# Substitutions in a minibinder designed against a YlbF family regulator

Target, a YlbF family regulator: MKKIYSIHEAEVVLPSVTVGEFFLKLLHAATNGHLLHLQTKSYSEHKALQGYYEKLPDAVDTIIEQYQGAYQKIVEYPNMYEPPKADALQEVTSIRDFIVANRSVIGDYTSLQNEVDALLSIVESTMYKLTFLD

Starting minibinder: SNSPADDDRINSLVNQIQALMAELRAGGGLSDADRRARGQRLIELASEILRDYPDIPPSLRRALELVRKAARRQ

Predicted structure:
């Protein structure tokens, strides 16, 4: 009997965005974190979001510059903006999930993906603070 | 049910789908047009299997529907 086949649902992971959309949302994430930092009544949330929005811009800039150098191209950005979710942990988690789902759009060069891991470190550290610290 | 010749055709299409998905995952430098063209080919290949081989396993059917959904966003 011949059969075989071989696509599993878990393997069907393709990016849902263009490179420009990917980078733009990450650039906007800092501003969205900043907005939530200014709107919260929680001191612990205020401080966690401060660390997040202060660290994100440099981490994202590093990824974009390295991408543009590696591929010898300048990214074009769509005219889009999505405001933050009302809940800070939900917002930061949505950025973590967005990165994981879409990071392949910039290719699989280890040096680039290492910088995406550095970005994830910032995001996940912030999720820890938002989840467990009062 | 599927014949050995049907299985050969399905496997050929699945291999092409897998190769295109790998190209999209590794293709950080592909132009938007190149990504869209590969997405269109994925839709065509998945649709051929879904149309011509209704007796494929449900798990493969679900995976192919996910392939089409993901490909439309390319």
């Amino acid at each position: 009997m011949k059969k075989i086949y071989s696509i599993h649902e878990a393997e069907v992971v393709l990016p849902s965005v263009t490179v420009g959309e990917f980078f733009l949302k990450l650039l906007h994430a800092a501003t969205n974190g900043h907005l939530l930092h200014l709107q919260t009544k929680s001191y612990s949330e205020h401080k966690a979001l401060q660390g997040y929005y202060e660290k994100l811009p440099d981490a994202v800039d590093t990824i974009i510059e390295q991408y543009q150098g590696a591929y010898q191209k300048i990214v074009e950005y769509p005219n889009m903006y999505e405001p933050p979710k009302a809940d800070a942990l939900q917002e930061v988690t949505s950025i973590r999930d967005f990165i994981v789902a879409n990071r392949s759009v910039i290719g699989d060069y280890t040096s680039l993906q290492n910088e995406v891991d550095a970005l994830l470190s910032i995001v996940e550290s912030t999720m820890y603070k938002l989840t467990f610290l009062d | 049910s599927n014949s050995p010749a049907d299985d050969d055709r399905i496997n050929s299409l699945v291999n092409q789908i897998q190769a295109l998905m790998a190209e999209l995952r590794a293709g950080g430098g592909l132009s938007d047009a190149d990504r869209r063209a590969r997405g269109q080919r994925l839709i065509e290949l998945a649709s051929e299997i879904l149309r011509d081989y209704p007796d494929i396993p449900p798990s493969l059917r679900r995976a192919l529907e996910l392939v089409r959904k993901a490909a439309r966003r390319q």

All structures and all effects of sequence changes were inferred from computational predictions rather than measured.

## Trial 1. A26N+R62N

Variant A26N+R62N, modelled against the target, showed essentially no change in predicted affinity. Binder Arg62, in helix 3, had formed a salt bridge with target Glu9; the neutral Asn62 hydrogen-bonded to it instead, suggesting that the charge was dispensable. Binder position 26, in helix 1, stayed peripheral. The starting design remained the parent, on which the next substitutions were made.

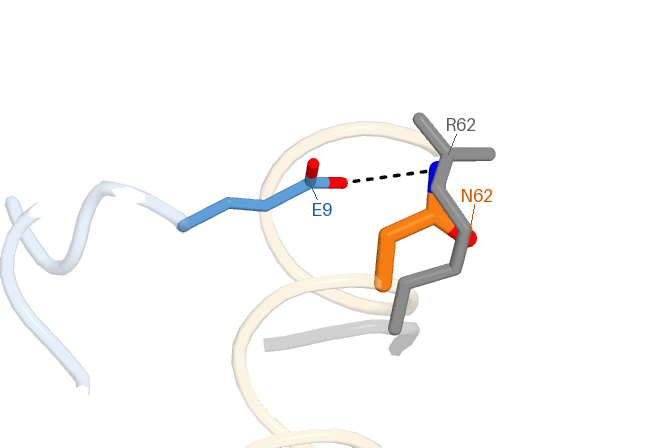
R62N beside target Glu9, with the old side chain gray, the new one orange and the target blue. In every panel, a dashed line is a polar contact in that particular model; a bond that most other predictions lack is treated as absent in the text.

## Trial 2. I10F+G29F

Modelling suggested that I10F+G29F loosened binding relative to the parent. Binder Ile10, in helix 1, had rested against target Tyr5, while binder loop residue Gly29 had grazed target Tyr71 and Lys73. Either site may have lacked room for a ring, but the variant could not be placed reliably, leaving the cause unresolved. It was discarded.

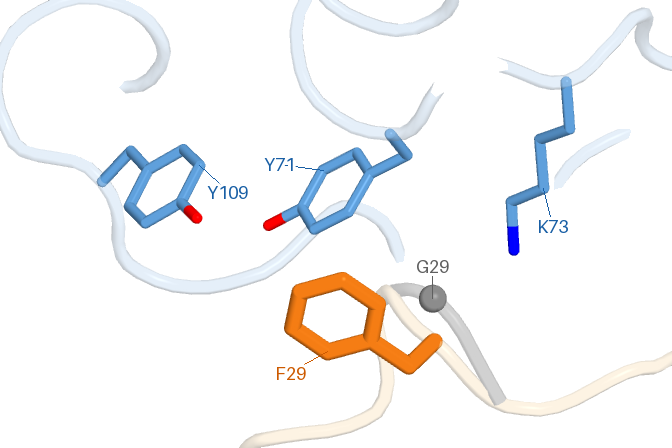
G29F with target Tyr71, Lys73 and Tyr109.

## Trial 3. A63L+A70M

For A63L+A70M, the prediction was that binding held. Both enlarged helix 3 side chains kept their partners: target Ile7 and Glu9 for binder Leu63, and target Leu14 for binder Met70. Helix 1 gained packing against target Glu11 but lost it against Ile7, so the added hydrophobic bulk seemed only to redistribute contacts. The parent was retained.

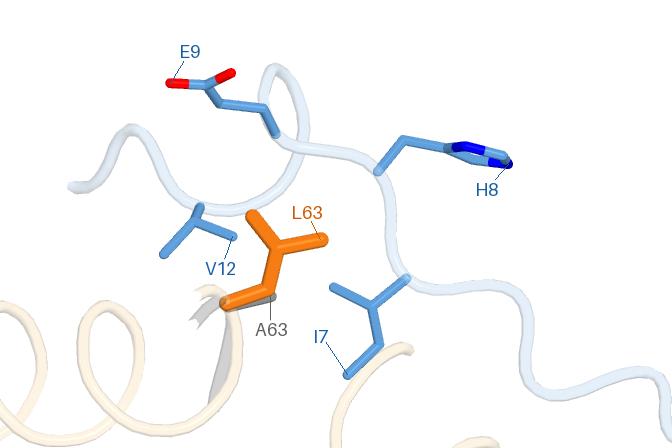
A63L with target Ile7, His8, Glu9 and Val12.

## Trial 4. L24V+L60F

With L24V+L60F, binding was expected to stay level with the parent. The smaller Val24 in binder helix 1 still reached target Leu14, and the aromatic Phe60 in helix 3 met target Tyr5 as leucine had. Both sites apparently tolerated another hydrophobic shape. Neither substitution was kept.

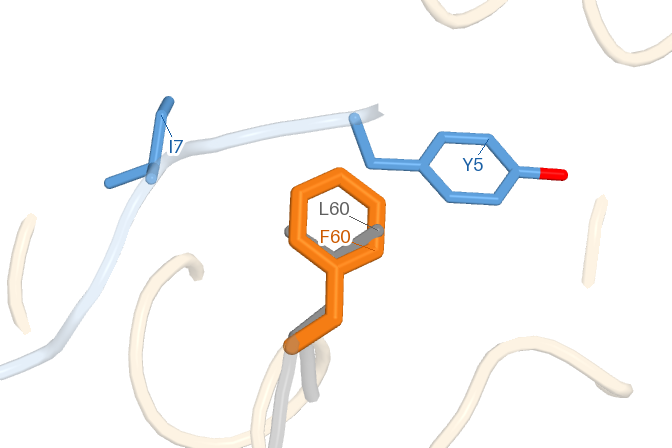
L60F with target Tyr5 and Ile7.

## Trial 5. D7G+D32R

Variant D7G+D32R showed a large gain in predicted affinity. In binder helix 2, Asp32 had only brushed target Thr18, whereas Arg32 formed a salt bridge with target Glu21 and a hydrogen bond to the Ser16 backbone. A long, positive side chain plausibly suited this acidic site better than a short, negative one.

In binder helix 1, Gly7 gave up the aspartate's hydrogen bonds to target Tyr5 and the Lys3 backbone. Nearby, binder Ile10 shifted from target Tyr5 to Ile4, and binder Val14 picked up the tyrosine. This trial alone could not apportion the credit, and both substitutions entered the new parent.

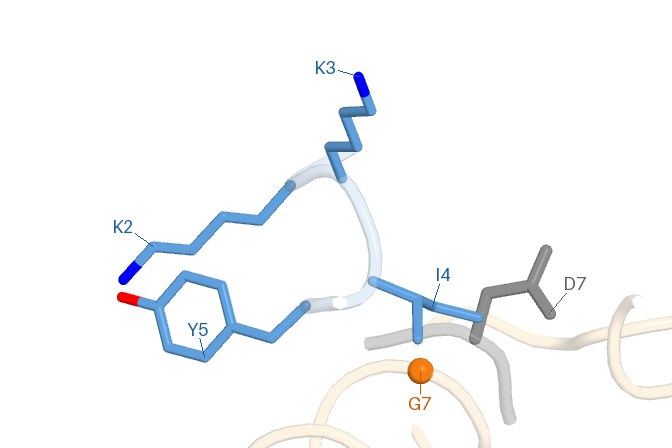
D7G with target Lys2, Lys3, Ile4 and Tyr5.

## Trial 6. L60Y+A63F

The modelled complex suggested that L60Y+A63F loosened binding. Binder Leu60 and Ala63 had both packed against target Ile7, but Tyr60 met target Met1 instead and Phe63 met target Val12. Binder Asn11 also lost its hydrogen bonds to the target backbone at Lys3 and Tyr5. The two rings together may have displaced the target's N-terminal segment, and neither was retained.

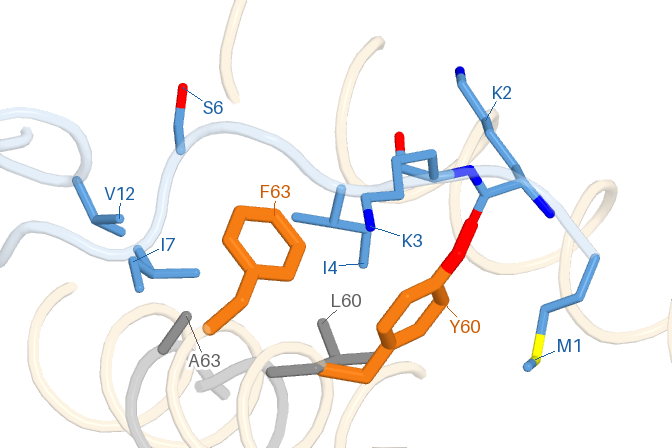
L60Y+A63F with target residues including Met1, Ile7 and Val12.

## Trial 7. A26M+L66R

In the case of A26M+L66R, predicted binding held. Binder Met26 reached target Gly107 and Asp108, while Arg66 in helix 3 preserved the leucine's packing against target Glu9 and Val12, presumably through its aliphatic stem. No salt bridge appeared there, and binder Asn11 lost its bond to the target Lys3 backbone. The parent was unchanged.

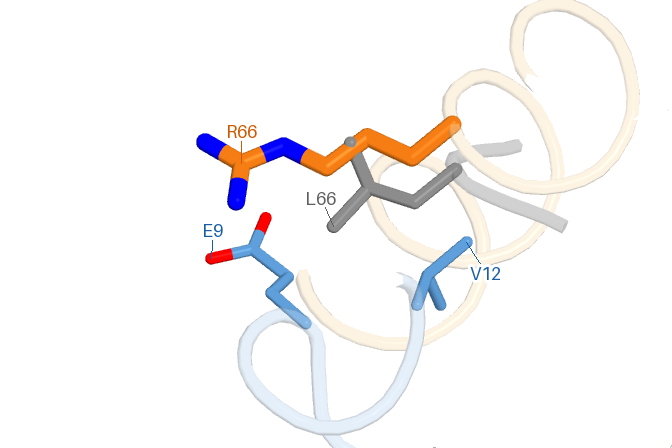
L66R with target Glu9 and Val12.

## Trial 8. G27W+L66V

Once G27W+L66V was introduced, binding was expected to decrease sharply. Binder Gly27, in the loop after helix 1, had hydrogen-bonded through its backbone to target Tyr67. Trp27 exchanged that bond for packing against target Tyr71, Ile106 and Gly107. Since binder Val66 kept the leucine's partners, a disturbed loop seemed the likelier cause, although it was not isolated. The variant was dropped.

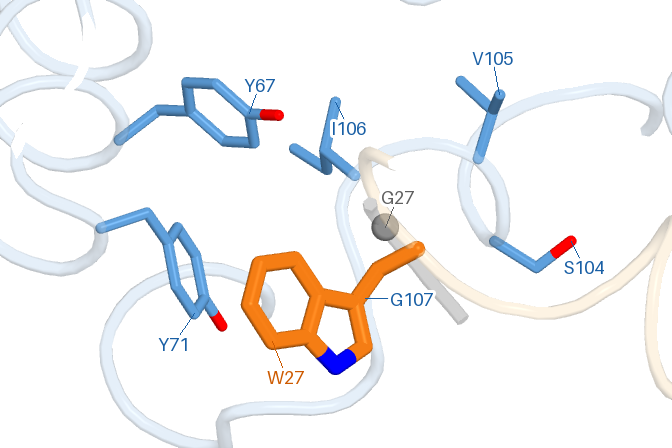
G27W with target residues including Tyr67, Tyr71, Ile106 and Gly107.

## Trial 9. G27F+R32Y

Variant G27F+R32Y showed a large loss in computed affinity. It replaced both the binder glycine that bonded to target Tyr67 and the arginine that paired with target Glu21. Lost flexibility or lost charge could have been responsible, but the predicted arrangement was too uncertain to tell. The parent was kept.

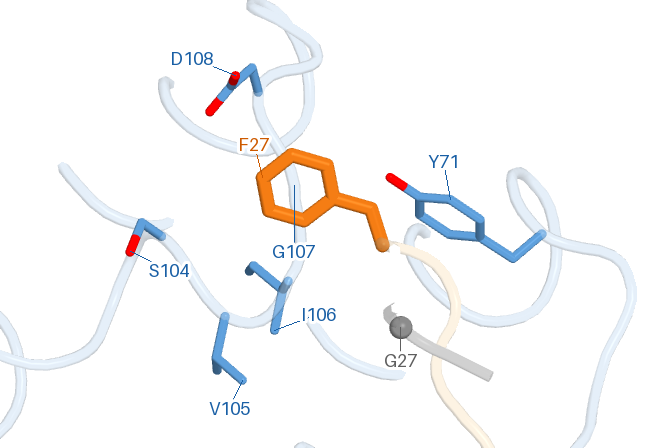
G27F with target Tyr71 and Ser104 through Asp108.

## Trial 10. R25Y+R32S

Modelling suggested that R25Y+R32S greatly loosened binding. Binder Arg25, in helix 1, had hydrogen-bonded to the target Glu11 backbone and lain against target Leu14 and Ser104. A rigid tyrosine would struggle to imitate this, and serine lacks the reach and charge of binder Arg32. No dependable complex emerged to test either explanation, and the variant was set aside.

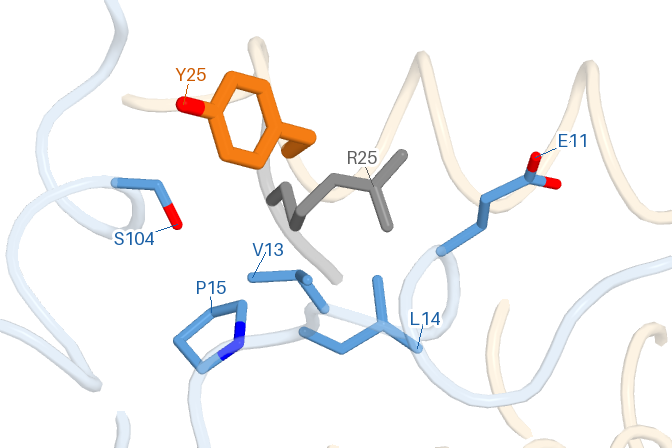
R25Y with target Glu11, Val13, Leu14, Pro15 and Ser104.

## Trial 11. R32D+D55E

For R32D+D55E, predicted binding worsened markedly. Binder Asp32 touched target Thr18 but made neither the Glu21 salt bridge nor the Ser16 backbone bond, and the binder's glycine-rich loop rearranged its bonds to target Tyr67 and Lys73. Binder loop position 55 made no consistent target contact in either form, pointing to the loss of Arg32 as the probable cause. Neither substitution was adopted.

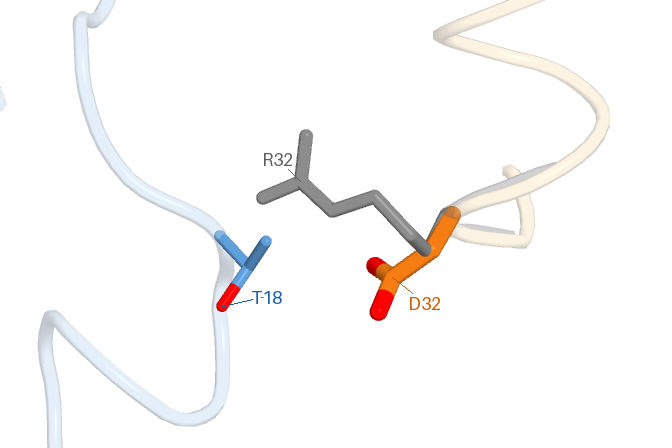
R32D with target Thr18, the old binder superimposed on the new pose.

## Trial 12. G7D+R62S

With G7D+R62S, binding was expected to stay about level. The restored binder Asp7 regained its hydrogen bonds to target Tyr5 and the Lys3 backbone, while binder Ser62 touched target Glu9 without a salt bridge. Unless these effects cancelled, the result implied that the gain in trial 5 owed more to Arg32 than to Gly7. The parent, with Gly7, was retained.

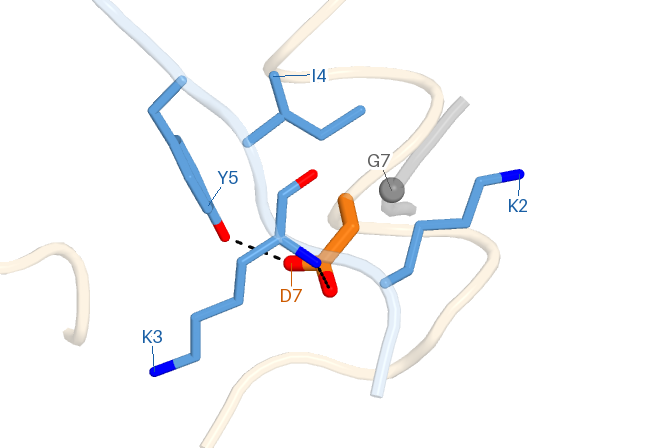
G7D with target Lys2, Lys3, Ile4 and Tyr5.

## Trial 13. N2Y+V14I

Variant N2Y+V14I showed a gain in predicted affinity. Near the binder's N terminus, Asn2 had only skimmed the target; Tyr2 packed against target Ile4 and formed a backbone-to-backbone hydrogen bond with target Lys2. In helix 1, binder Ile14 kept the valine's contacts with target Tyr5 and Ile7, its extra carbon perhaps filling the space better. Binder Ser1 and Pro57 also gained contacts with target Met1 and Ile4, respectively. The two substitutions were not separated, and both entered the new parent.

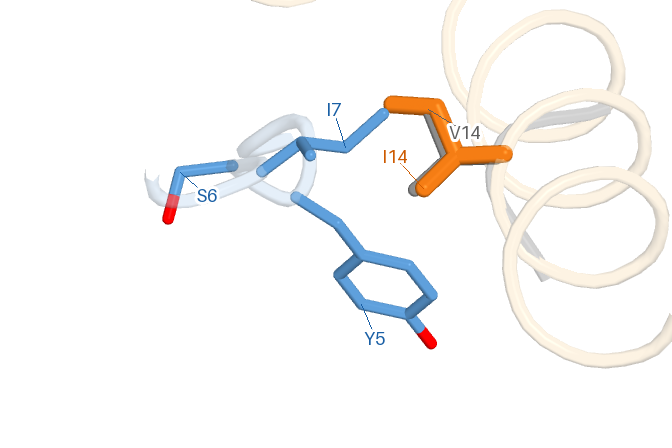
V14I with target Tyr5, Ser6 and Ile7.

## Trial 14. I14M+L66Q

The modelled complex suggested that I14M+L66Q loosened binding. Binder Met14 still met target Tyr5 and Ile7 and added Ser6, while binder Gln66 still met target Glu9 and Val12. However, binder Gln18 lost its hydrogen bond to target Glu11, and some packing against target Val12 and Ile4 disappeared. Methionine's flexibility, or a polar amide beside a valine, may have been costly. The parent stood.

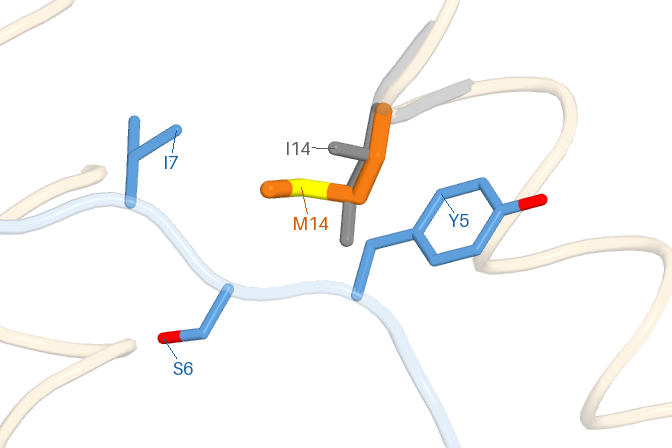
I14M with target Tyr5, Ser6 and Ile7.

## Trial 15. Q18L+A26Y

For Q18L+A26Y, binding was predicted to hold. Leu18 in binder helix 1 could not make the glutamine's hydrogen bond to target Glu11, while binder Tyr26 gained packing against target Asp108. Binder Gly27 lost its bond to target Tyr67, and the binder Arg25 backbone gained one to target Ser104. The lost bonds thus appeared dispensable or compensated. The variant was not carried forward.

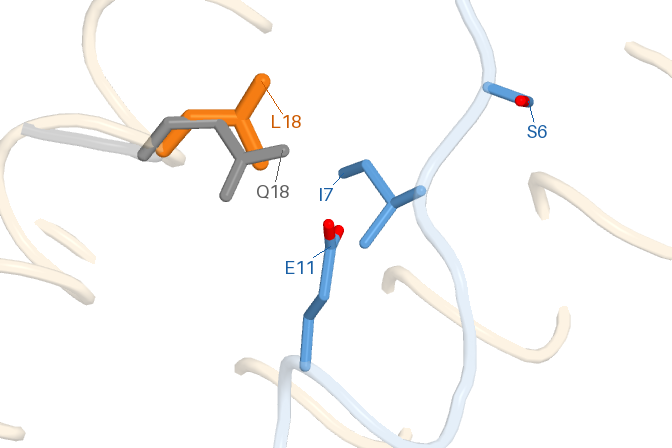
Q18L with target Ser6, Ile7 and Glu11.

## Trial 16. L24I+R25H

Once L24I+R25H was introduced, binding was expected to fall far below that of the parent. Binder Ile24 packed against target Leu14 and Pro15, but the shorter His25 lost the arginine's contacts with target Leu14 and the Glu11 backbone, lying against Ser104 and Asp108 instead. In helix 2, binder Arg32 lost its bond to target Ser16, and binder Arg35 its packing against target Val17. Together with trial 10, this suggested that Arg25 helped seat the region. The variant was discarded.

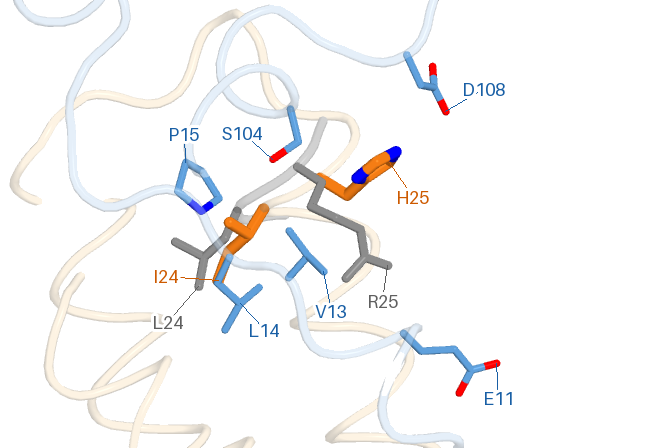
L24I+R25H with target residues including Glu11, Leu14, Pro15, Ser104 and Asp108.

## Trial 17. I14K+Q18M

Variant I14K+Q18M showed a large loss in predicted affinity. Binder Lys14 hydrogen-bonded to the target Tyr5 backbone, but brought a charge against target Tyr5 and Ile7, and binder Asn11 lost its bonds to the target backbone. The lysine may have competed with that asparagine. Binder Met18 traded the bond to target Glu11 for packing against Ile7; since losing that bond had been tolerated in trial 15, Lys14 was the likelier cause. Neither substitution was kept.

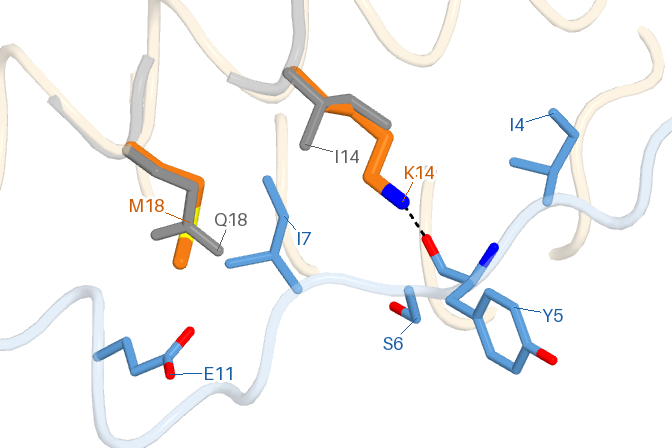
I14K+Q18M with target Ile4, Tyr5, Ser6, Ile7 and Glu11.

## Trial 18. G29A+L64Q

Modelling suggested that G29A+L64Q greatly loosened binding. Binder Gly29 had made only glancing contact with target Val19, Tyr67 and Lys73, as had binder Leu64, in helix 3, with target Ile7. These contacts did not explain the result, and the variant had no reliable placement. Alanine may have strained the loop, or glutamine may have disturbed the binder's hydrophobic packing. The parent was retained.

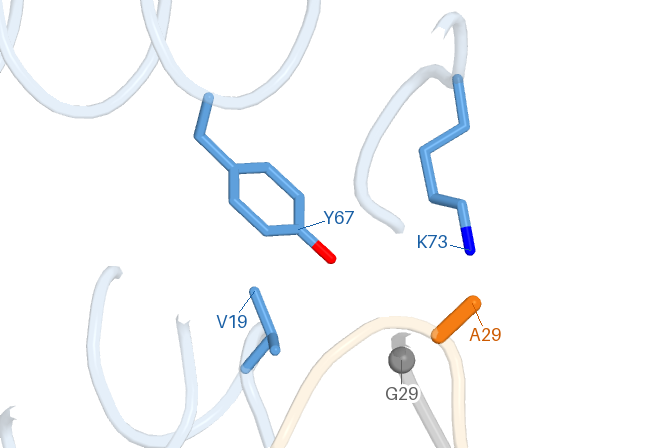
G29A with target Val19, Tyr67 and Lys73, the variant superimposed on the parent's pose.

## Final design and target preferences

The best design came from trial 13. It carried N2Y+D7G+V14I+D32R, had a confidently modelled interface and was predicted to bind far better than the starting design.

Final sequence: SYSPADGDRINSLINQIQALMAELRAGGGLSRADRRARGQRLIELASEILRDYPDIPPSLRRALELVRKAARRQ

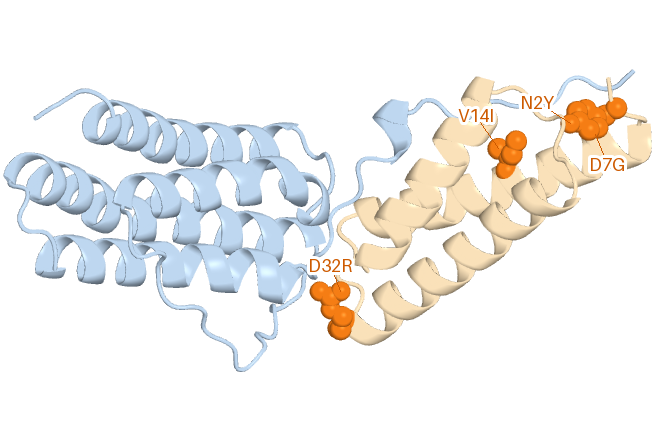
The final complex, with the target pale blue, the binder pale orange and side chains that differ from the start as orange spheres.

The predictions most clearly favored arginine at binder position 32, reaching target Glu21 and the Ser16 backbone, and at position 25, engaging target Leu14 and the Glu11 backbone. Every variant that removed either fared far worse, though always alongside a second substitution. Binder Arg35, never varied, bonded to the target backbone at Pro15 and Val17.

Along the target's N-terminal segment, the predictions favored binder Tyr2 together with a branched, hydrophobic Ile14, leaving Asn11 free to bond to the target backbone. Nonpolar binder residues at 21, 60, 63, 66, 67 and 70 covered target Ile7, Val12 and Leu14, and the enlargements tried among them brought no gain. Binder positions 7, 18, 26 and 62 appeared more permissive.

The predictions disfavored variants that replaced binder Gly27 or Gly29, put lysine or methionine at 14, placed rings at both 60 and 63, or introduced glutamine at 64 or 66. Overall, they favored a glycine-rich loop flanked by arginines, with hydrophobic packing that preserved hydrogen bonds to the target's backbone.